# Substitutions in a nanobody designed against a glutaredoxin-related protein

The target was the glutaredoxin-related protein of Peptostreptococcus.

Target sequence: MKKLYGSYLCPDCLPAIEFLENNNIDFEFVNITDSISSLKEFLYLRDNEAAFDNIKKENFVGIPCLVDNGKIYFQEEILNNEL

Starting nanobody, numbered sequentially along the chain: EVQLVESGGGVVQPGGSLRLSCAASGFTFDNYVDHWVRQAPGKGPEWVSSIYSIGGFTLYADSVKGRFTISRDNSKNTLYLQMNSLRPEDTALYYCARTRGGFGFYDYYDVYRYYSSQGTLVTVSS

Here is the predicted structure of the unmutated complex.
């Protein structure tokens, strides 16, 4: 099952959610601003994956972030259907 | 040097239409979000609309939904706002802004602070 880490408070996440739904791609939405548990789940990923190194240096949150079988996709890859 | 230059403001009667343009230059990143923001006399900035460079996804404030249309011409690096059915409360200084997209960068309230312009005045009155 694909997991999309995001937040409805983050405008960058909205196009990704719409794209996945419109293309009938099943995913679990992990809303990182909905609970501390969801936030900690995302931060564990963010702090242990090299894909986030430059994102952290540029002071971005790192969402939307889609995880599928250990592979990480950010918004650009999602919207360009590079899944 | 990055620049955003708006044009197309003016005076129209209620119910009228205007099209705003915003020409962008000097930007080096290709994943961005273009925004229209307005500021009415004596009020703080109000976000109006956004369009994403990737996928063309659009967002609108509830106050303009159905009346305004944001668009972009990539060959001219130009952002547009088509404003129809204008009301007196749409009177404001309109500016465009560009932010980096895709990684959870910004709050709507601060979008105008990153790469924004002087603005173009729209006055809707009889």
């Amino acid at each position: 099952m694909k997991k999309l880490y995001g937040s409805y408070l983050c405008p960058d996440c909205l196009p990704a959610i719409e794209f996945l739904e419109n293309n009938n791609i099943d995913f679990e939405f992990v809303n990182i601003t909905d609970s501390i548990s969801s936030l900690k789940e995302f931060l564990y990923l963010r702090d242990n994956e090299a894909a986030f190194d430059n994102i952290k240096k540029e002071n971005f949150v790192g969402i939307p972030c889609l995880v599928d079988n250990g592979k990480i996709y950010f918004q650009e890859e999602i919207l360009n259907n590079e899944l | 040097e990055v620049q955003l230059v708006e044009s197309g403001g003016g005076v129209v009667q209620p119910g009228g239409s205007l099209r705003l343009s915003c020409a962008a230059s000097g930007f080096t990143f290709d994943n961005y979000v273009d925004h229209w923001v307005r500021q009415a006399p004596g009020k703080g900035p109000e976000w109006v609309s956004s369009i994403y460079s990737i996928g063309g996804f659009t967002l609108y404030a509830d106050s303009v939904k159905g009346r305004f249309t944001i668009s972009r011409d990539n060959s001219k690096n130009t952002l547009y706002l088509q404003m129809n059915s204008l009301r007196p409360e749409d009177t404001a200084l309109y500016y465009c802004a560009r932010t980096r997209g895709g990684f959870g960068f910004y709050d709507y309230y601060d979008v105008y602070r990153y790469y924004s312009s002087q603005g173009t005045l729209v006055t809707v009155s009889s």

Every structure and outcome described here came from computational prediction, not from laboratory measurement.

## 1. Phe57Val and Phe103Ser

Predicted affinity fell when the starting nanobody received Phe57Val and Phe103Ser. Phe57, in the binding loop CDR2, had rested against the target's helical Leu14, Pro15 and Glu18, while Phe103, in CDR3, had met target Ile55, Phe60 and Phe74. Removing both rings probably cost hydrophobic contact, although the variant could not be placed reliably. The starting design remained the running best.

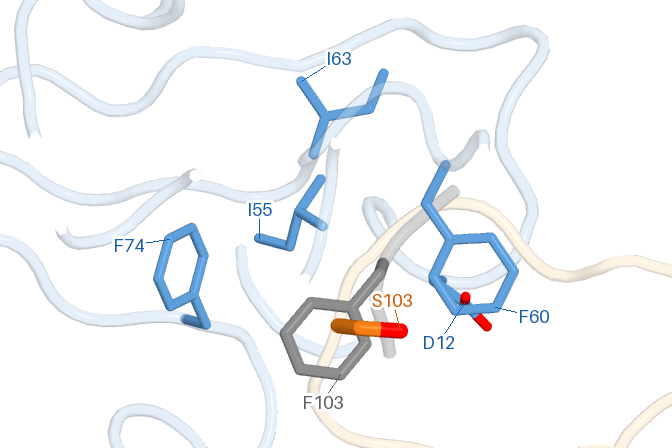
Phe103Ser, with the old side chain in gray, the new one in orange, and target Asp12, Ile55, Phe60, Ile63 and Phe74 in blue. Here and below, any dashes link polar atoms that lie close in one sampled model; the discussion ignores those that don't recur across predictions.

## 2. Phe105Tyr

Phe105Tyr left predicted affinity essentially unchanged and was not kept. This CDR3 phenylalanine had leaned on target Phe60, whereas the tyrosine only grazed target Pro11. The original pairing of aromatic rings therefore seemed to contribute little.

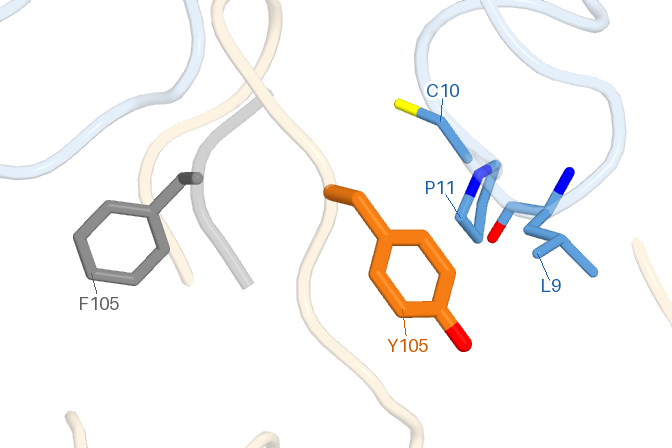
Phe105Tyr near target Leu9, Cys10 and Pro11, with the old binder superimposed on the new pose.

## 3. Phe57Met and Gly104Ser

Together, Phe57Met and Gly104Ser were predicted to destabilize the complex. The backbone of nanobody Gly104 had hydrogen-bonded to target Asp12, Val61 and Ile63, an approach that may leave little room for a side chain. Methionine also replaced a flat ring on the target helix with a flexible chain. No dependable pose emerged, and either substitution could have been responsible.

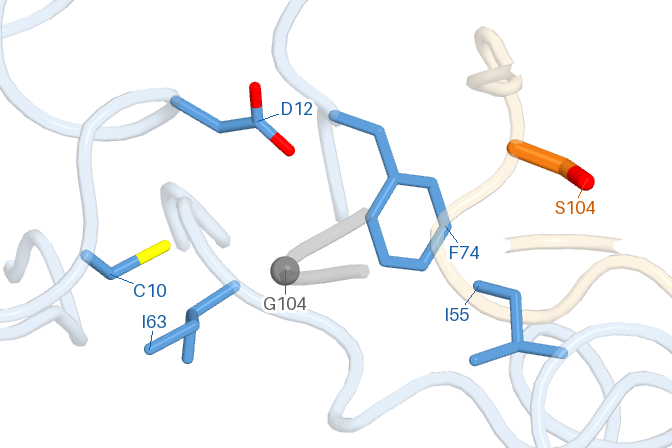
Gly104Ser overlaid on the earlier pose, near target Cys10, Asp12 and Ile63.

## 4. Tyr52Lys

With Tyr52Lys in CDR2, predicted affinity fell. The tyrosine had hydrogen-bonded to target Asp12 and the backbone of Pro11 and Asp12, while lying against Asp12, Pro15 and Gln75. Lysine might in principle pair with the aspartate, but its placement was uncertain, and the result suggested that charge could not replace the ring.

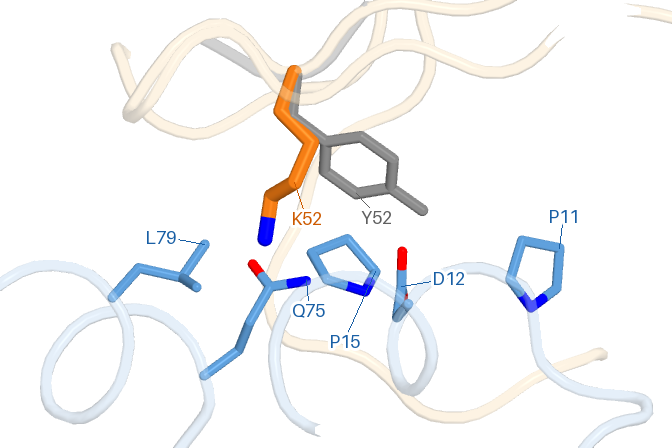
Tyr52Lys overlaid on the earlier pose, beside target Pro11, Asp12, Pro15 and Gln75.

## 5. Ile54Tyr and Arg100Ile

The variant carrying Ile54Tyr and Arg100Ile had lower predicted affinity than the running best. Nanobody Ile54 had sat against the target's helical Glu76 and Leu79, and Arg100 had formed a salt bridge with target Glu58 while touching Phe60. Isoleucine cannot supply that charge pair, and tyrosine may have been too bulky at 54, but the binding geometry was too uncertain to confirm either explanation.

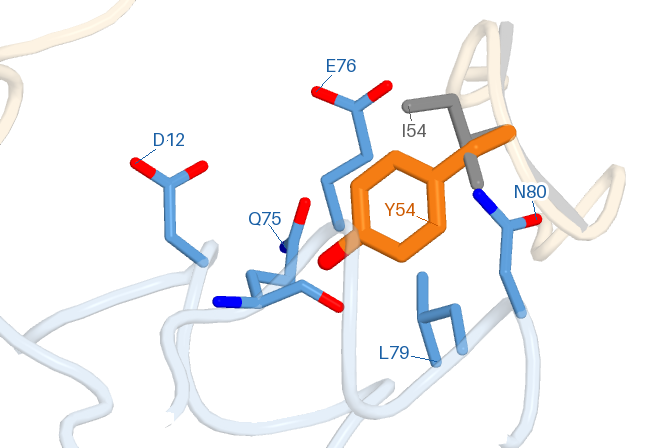
Ile54Tyr superimposed on the earlier pose, near target Gln75, Glu76, Leu79 and Asn80.

## 6. Ile54Lys and Phe57Ile

Combining Ile54Lys with Phe57Ile was predicted to destabilize the complex, so the starting design still stood. Lysine introduced a charge where isoleucine had met target Glu76 and the nonpolar Leu79. At 57, a compact branched chain probably covered target Leu14, Pro15 and Glu18 less well than the ring. Neither new residue could be located with confidence.

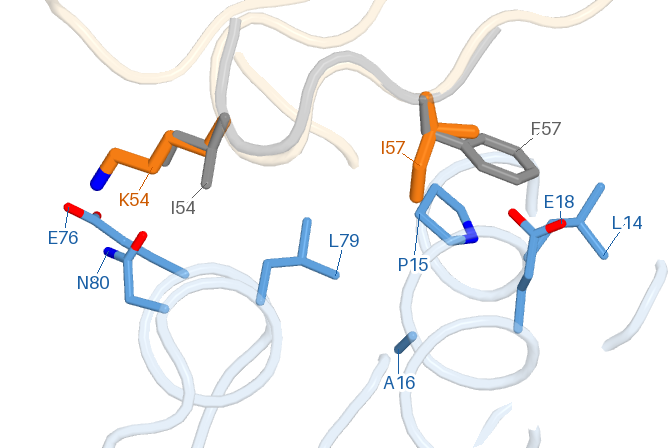
Phe57Ile and Ile54Lys overlaid on the earlier pose, with target Leu14, Pro15, Glu18, Glu76 and Leu79.

## 7. Gly101Ala and Tyr106Phe

Predicted affinity rose with Gly101Ala and Tyr106Phe, and this variant became the running best. Nanobody residue 101 still only brushed target Asp12, and residue 106 still lay against target Pro11, so the contacts did not explain the gain. Alanine may have restrained CDR3, or losing the hydroxyl may have suited the nonpolar proline surface.

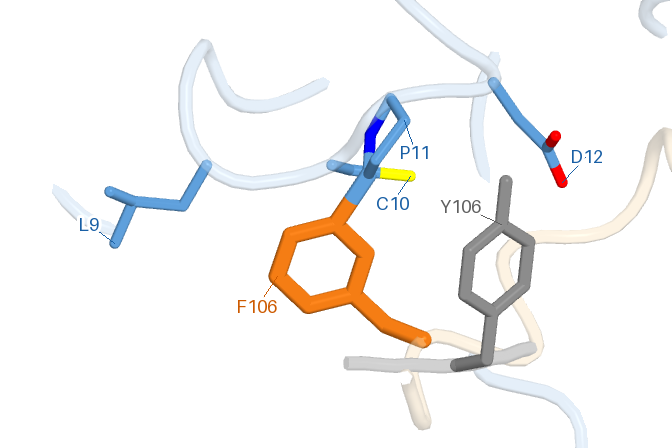
Tyr106Phe beside target Leu9, Cys10, Pro11 and Asp12.

## 8. Tyr52Pro

Tyr52Pro caused a large fall in predicted affinity. Proline has neither the hydroxyl nor the aromatic face with which tyrosine had engaged target Pro11, Asp12 and Pro15. Its constrained backbone may also have distorted CDR2, although no trustworthy arrangement of the complex was obtained.

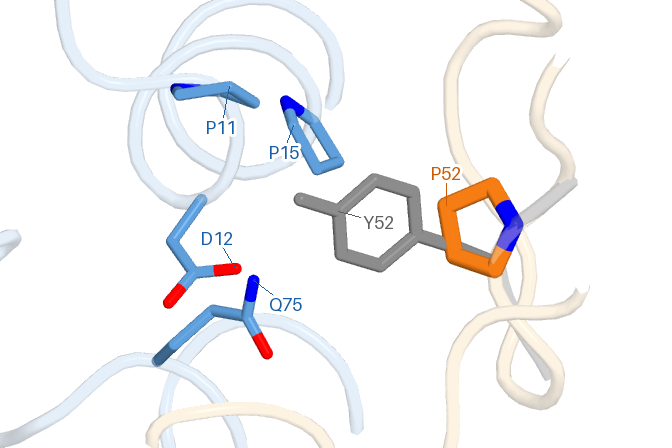
Tyr52Pro superimposed on the earlier pose, near target Pro11, Asp12, Pro15 and Gln75.

## 9. Phe57Leu and Phe106Leu

Introducing Phe57Leu and Phe106Leu lowered predicted affinity. Leu57 kept target Leu14 and Pro15 but no longer reached Glu18, and Leu106 moved from target Pro11 to Cys10 and Val61. Elsewhere, nanobody Tyr52 lost its contact with target Pro15, as did Ile54 with target Glu76. Both replacements were hydrophobic, which suggested that size and shape also mattered at one or both sites.

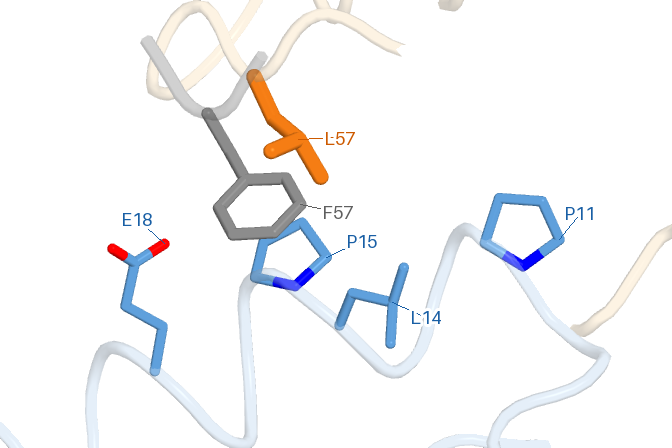
Phe57Leu with target Pro11, Leu14, Pro15 and Glu18.

## 10. Gly102Tyr and Phe103Ile

Gly102Tyr and Phe103Ile were predicted to destabilize the complex severely. Both original residues had hydrogen-bonded through their backbones to target Asp12, and Phe103 had also paired with the backbone of target Val61 and Gly62. Added bulk at 102 or branching at 103 could have disrupted this close fit, but the new contacts could not be established.

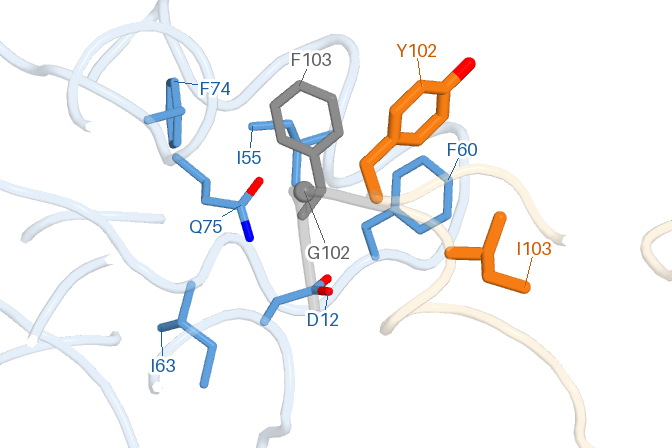
Gly102Tyr and Phe103Ile overlaid on the earlier pose, among target Asp12, Ile55, Phe60 and Phe74.

## 11. Phe57Ile and Phe103Ile

When Phe57Ile accompanied Phe103Ile, predicted affinity fell steeply. The variant lacked both the ring that had covered the target helix around Pro15 and the ring that had sat among target Ile55, Phe60 and Phe74, and it found no convincing position. Isoleucine probably offered too little reach and surface, though the separate costs were unknown.

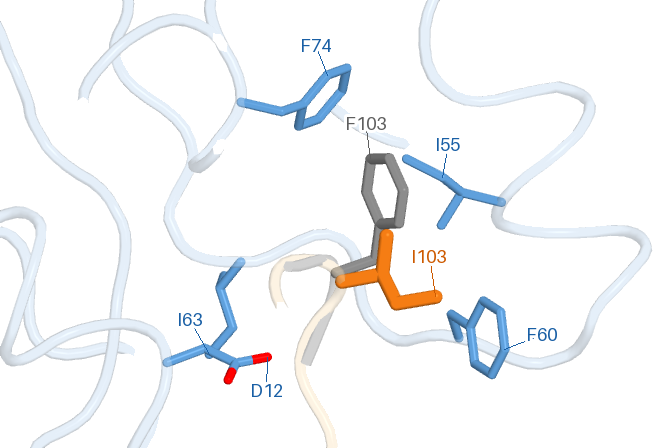
Phe103Ile with target Asp12, Ile55, Phe60, Ile63 and Phe74.

## 12. Asn31Glu and Leu59Gly

The pair Asn31Glu and Leu59Gly sharply lowered predicted affinity. Asn31, in CDR1, had hydrogen-bonded to target Gln75, while Leu59, at the edge of CDR2, had only skimmed target Pro11 and Leu14. Those modest contacts did not readily explain so large a loss, and the variant's pose was unresolved. Glutamate may have been repelled by target Glu76, or glycine may have loosened the strand supporting CDR2.

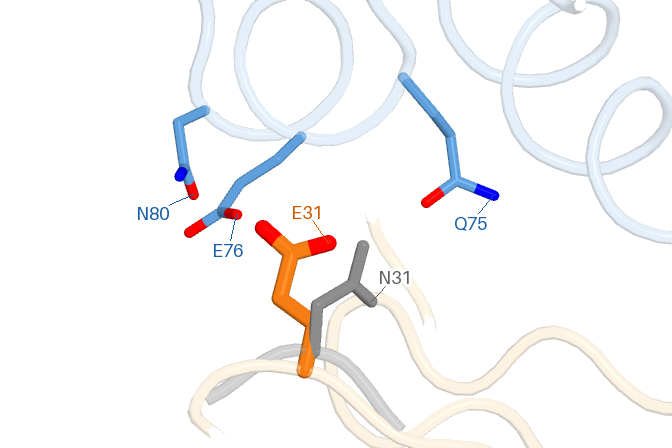
Asn31Glu superimposed on the earlier pose, near target Gln75, Glu76 and Asn80.

## 13. Phe105Gly and Tyr108Leu

Phe105Gly and Tyr108Leu were predicted to stabilize the complex, and both entered the running best. Gly105 gave up the ring's packing against target Phe60, retaining only faint contact with it and with Asp12. Leu108 met target Pro11 as the tyrosine had. Neither ring appeared necessary, but the contacts offered no clear source for the gain; glycine may have eased the turn of CDR3.

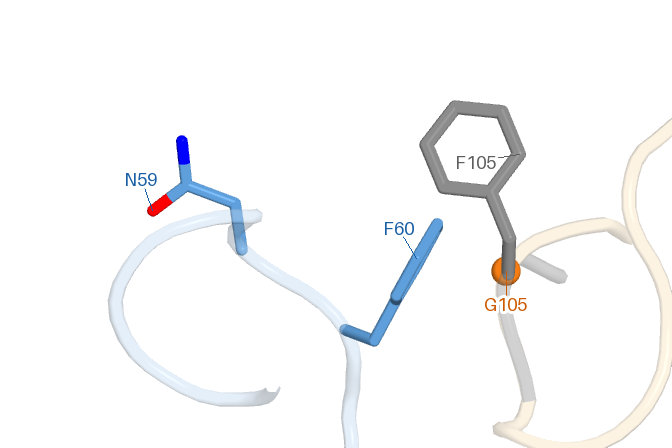
Phe105Gly beside target Asn59 and Phe60.

## 14. Ile54Leu

After Ile54Leu, predicted affinity stayed about level, and isoleucine was retained. Leucine preserved the contacts with target Glu76 and Leu79 and extended to Asn80 without evident benefit. This helical surface seemed to accept either aliphatic shape.

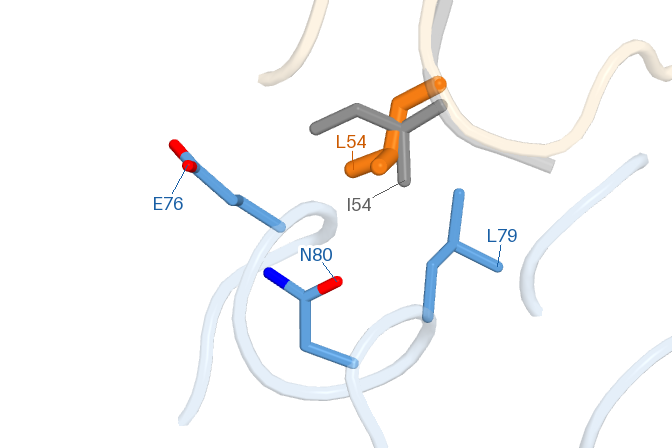
Ile54Leu with target Glu76, Leu79 and Asn80.

## 15. Phe103Trp and Gly104Met

Phe103Trp with Gly104Met brought a large drop in predicted affinity. Phe103 had occupied the target's hydrophobic patch at Ile55, Phe60 and Phe74, and the Gly104 backbone had bonded to target Asp12 and Ile63. Enlarging both residues plausibly overcrowded this segment. The complex was not modelled with confidence, and the effect of tryptophan alone remained unknown.

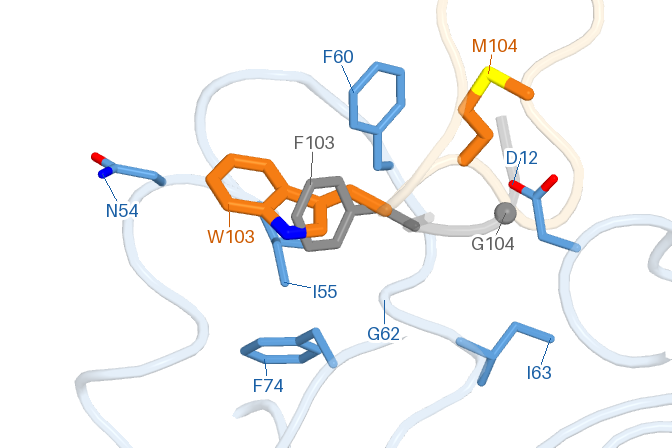
Phe103Trp and Gly104Met among target Asp12, Ile55, Phe60, Ile63 and Phe74.

## 16. Phe57Val

On its own, Phe57Val was predicted to destabilize the complex greatly. Valine kept contact with target Pro15 but lost Leu14 and Glu18, and the nanobody shifted on the target. This variant isolated position 57 and suggested that a broad ring spanning the helix helped to hold the binding orientation.

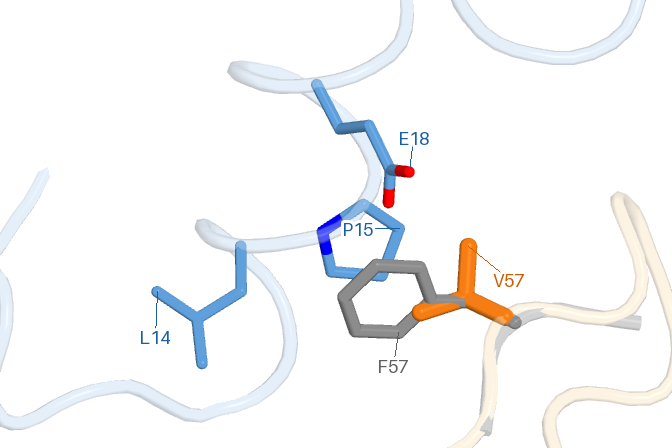
Phe57Val beside target Leu14, Pro15 and Glu18.

## 17. Tyr52Trp

With Tyr52Trp, predicted affinity rose, giving a new running best. Tryptophan lost the tyrosine's hydrogen bonds to the target backbone but still bonded to Asp12, and it covered Pro11 as well as Asp12 and Pro15. CDR3 also gained contacts: the backbones of Phe103 and Gly104 bonded to target Ile63 and Val61, respectively, and Phe106 reached target Asp12. The larger ring, still able to donate a hydrogen bond, may have seated both loops more closely.

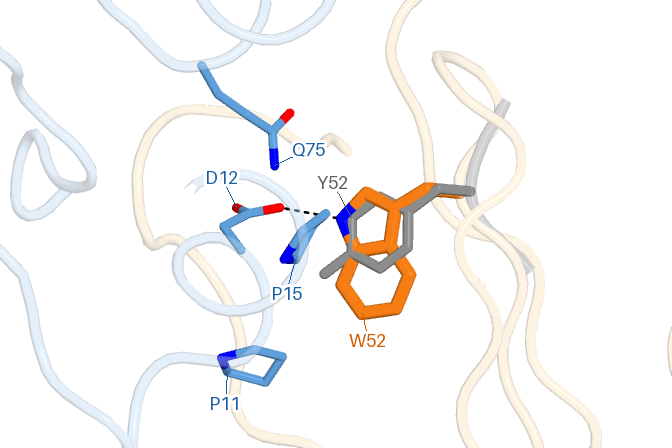
Tyr52Trp with target Pro11, Asp12, Pro15 and Gln75.

## 18. Asn31Tyr and Phe57Thr

Asn31Tyr and Phe57Thr together lowered predicted affinity and were not kept. Where Asn31 had by now only grazed target Gln75 and Glu76, Tyr31 lay against both and Leu79, and hydrogen-bonded to Gln75. Thr57 retained target Leu14 and Pro15 but exchanged packing against Glu18 for a hydrogen bond. The added contacts probably failed to repay the loss of the Phe57 ring, although a cost from Tyr31 could not be excluded.

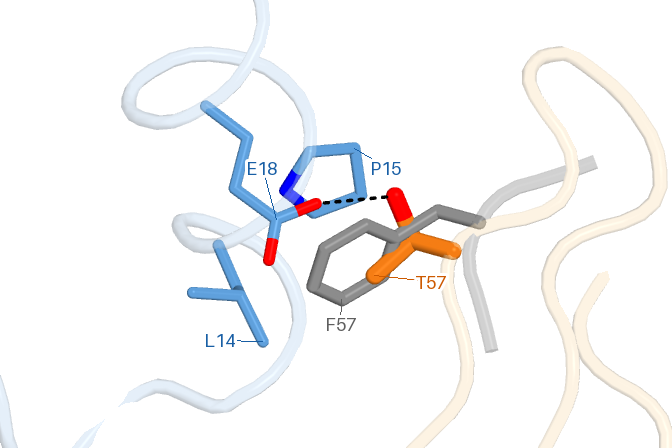
Phe57Thr beside target Leu14, Pro15 and Glu18.

## The final design and the target's preferences

The best design overall was variant 17, which carried Tyr52Trp, Gly101Ala, Phe105Gly, Tyr106Phe and Tyr108Leu. Its predicted affinity was far above that of the starting nanobody, and its interface was modelled with confidence.

Final sequence: EVQLVESGGGVVQPGGSLRLSCAASGFTFDNYVDHWVRQAPGKGPEWVSSIWSIGGFTLYADSVKGRFTISRDNSKNTLYLQMNSLRPEDTALYYCARTRAGFGGFDLYDVYRYYSSQGTLVTVSS

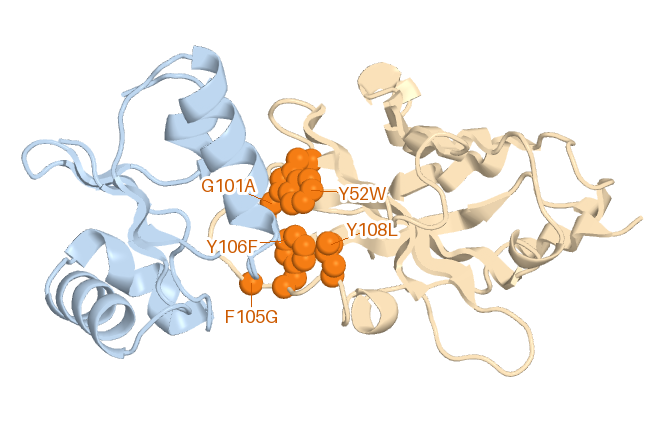
The whole final complex, with the target in pale blue, the nanobody in pale orange, and side chains that differ from the start as orange spheres.

The predictions favored aromatic residues against the target helix running from Pro11 to Glu18: tryptophan at nanobody position 52, combining a broad face with a hydrogen bond to Asp12, and phenylalanine at 57. Single substitutions supported both choices. They also favored keeping Gly102, Phe103 and Gly104, whose backbone bonded to target Asp12 and the Val61 to Ile63 loop while the ring met Ile55, Phe60 and Phe74. The evidence for that segment, and for the salt bridge from Arg100 to target Glu58, came only from paired substitutions.

Around this core, the predictions accepted isoleucine or leucine at nanobody position 54. They favored phenylalanine at 106 and leucine at 108 against target Pro11, alongside small residues at 101 and 105, although these gains also came in pairs. They argued against removing the rings at 52, 57 or 103, adding side chains at 102 or 104, and combining an acid at 31 with glycine at 59.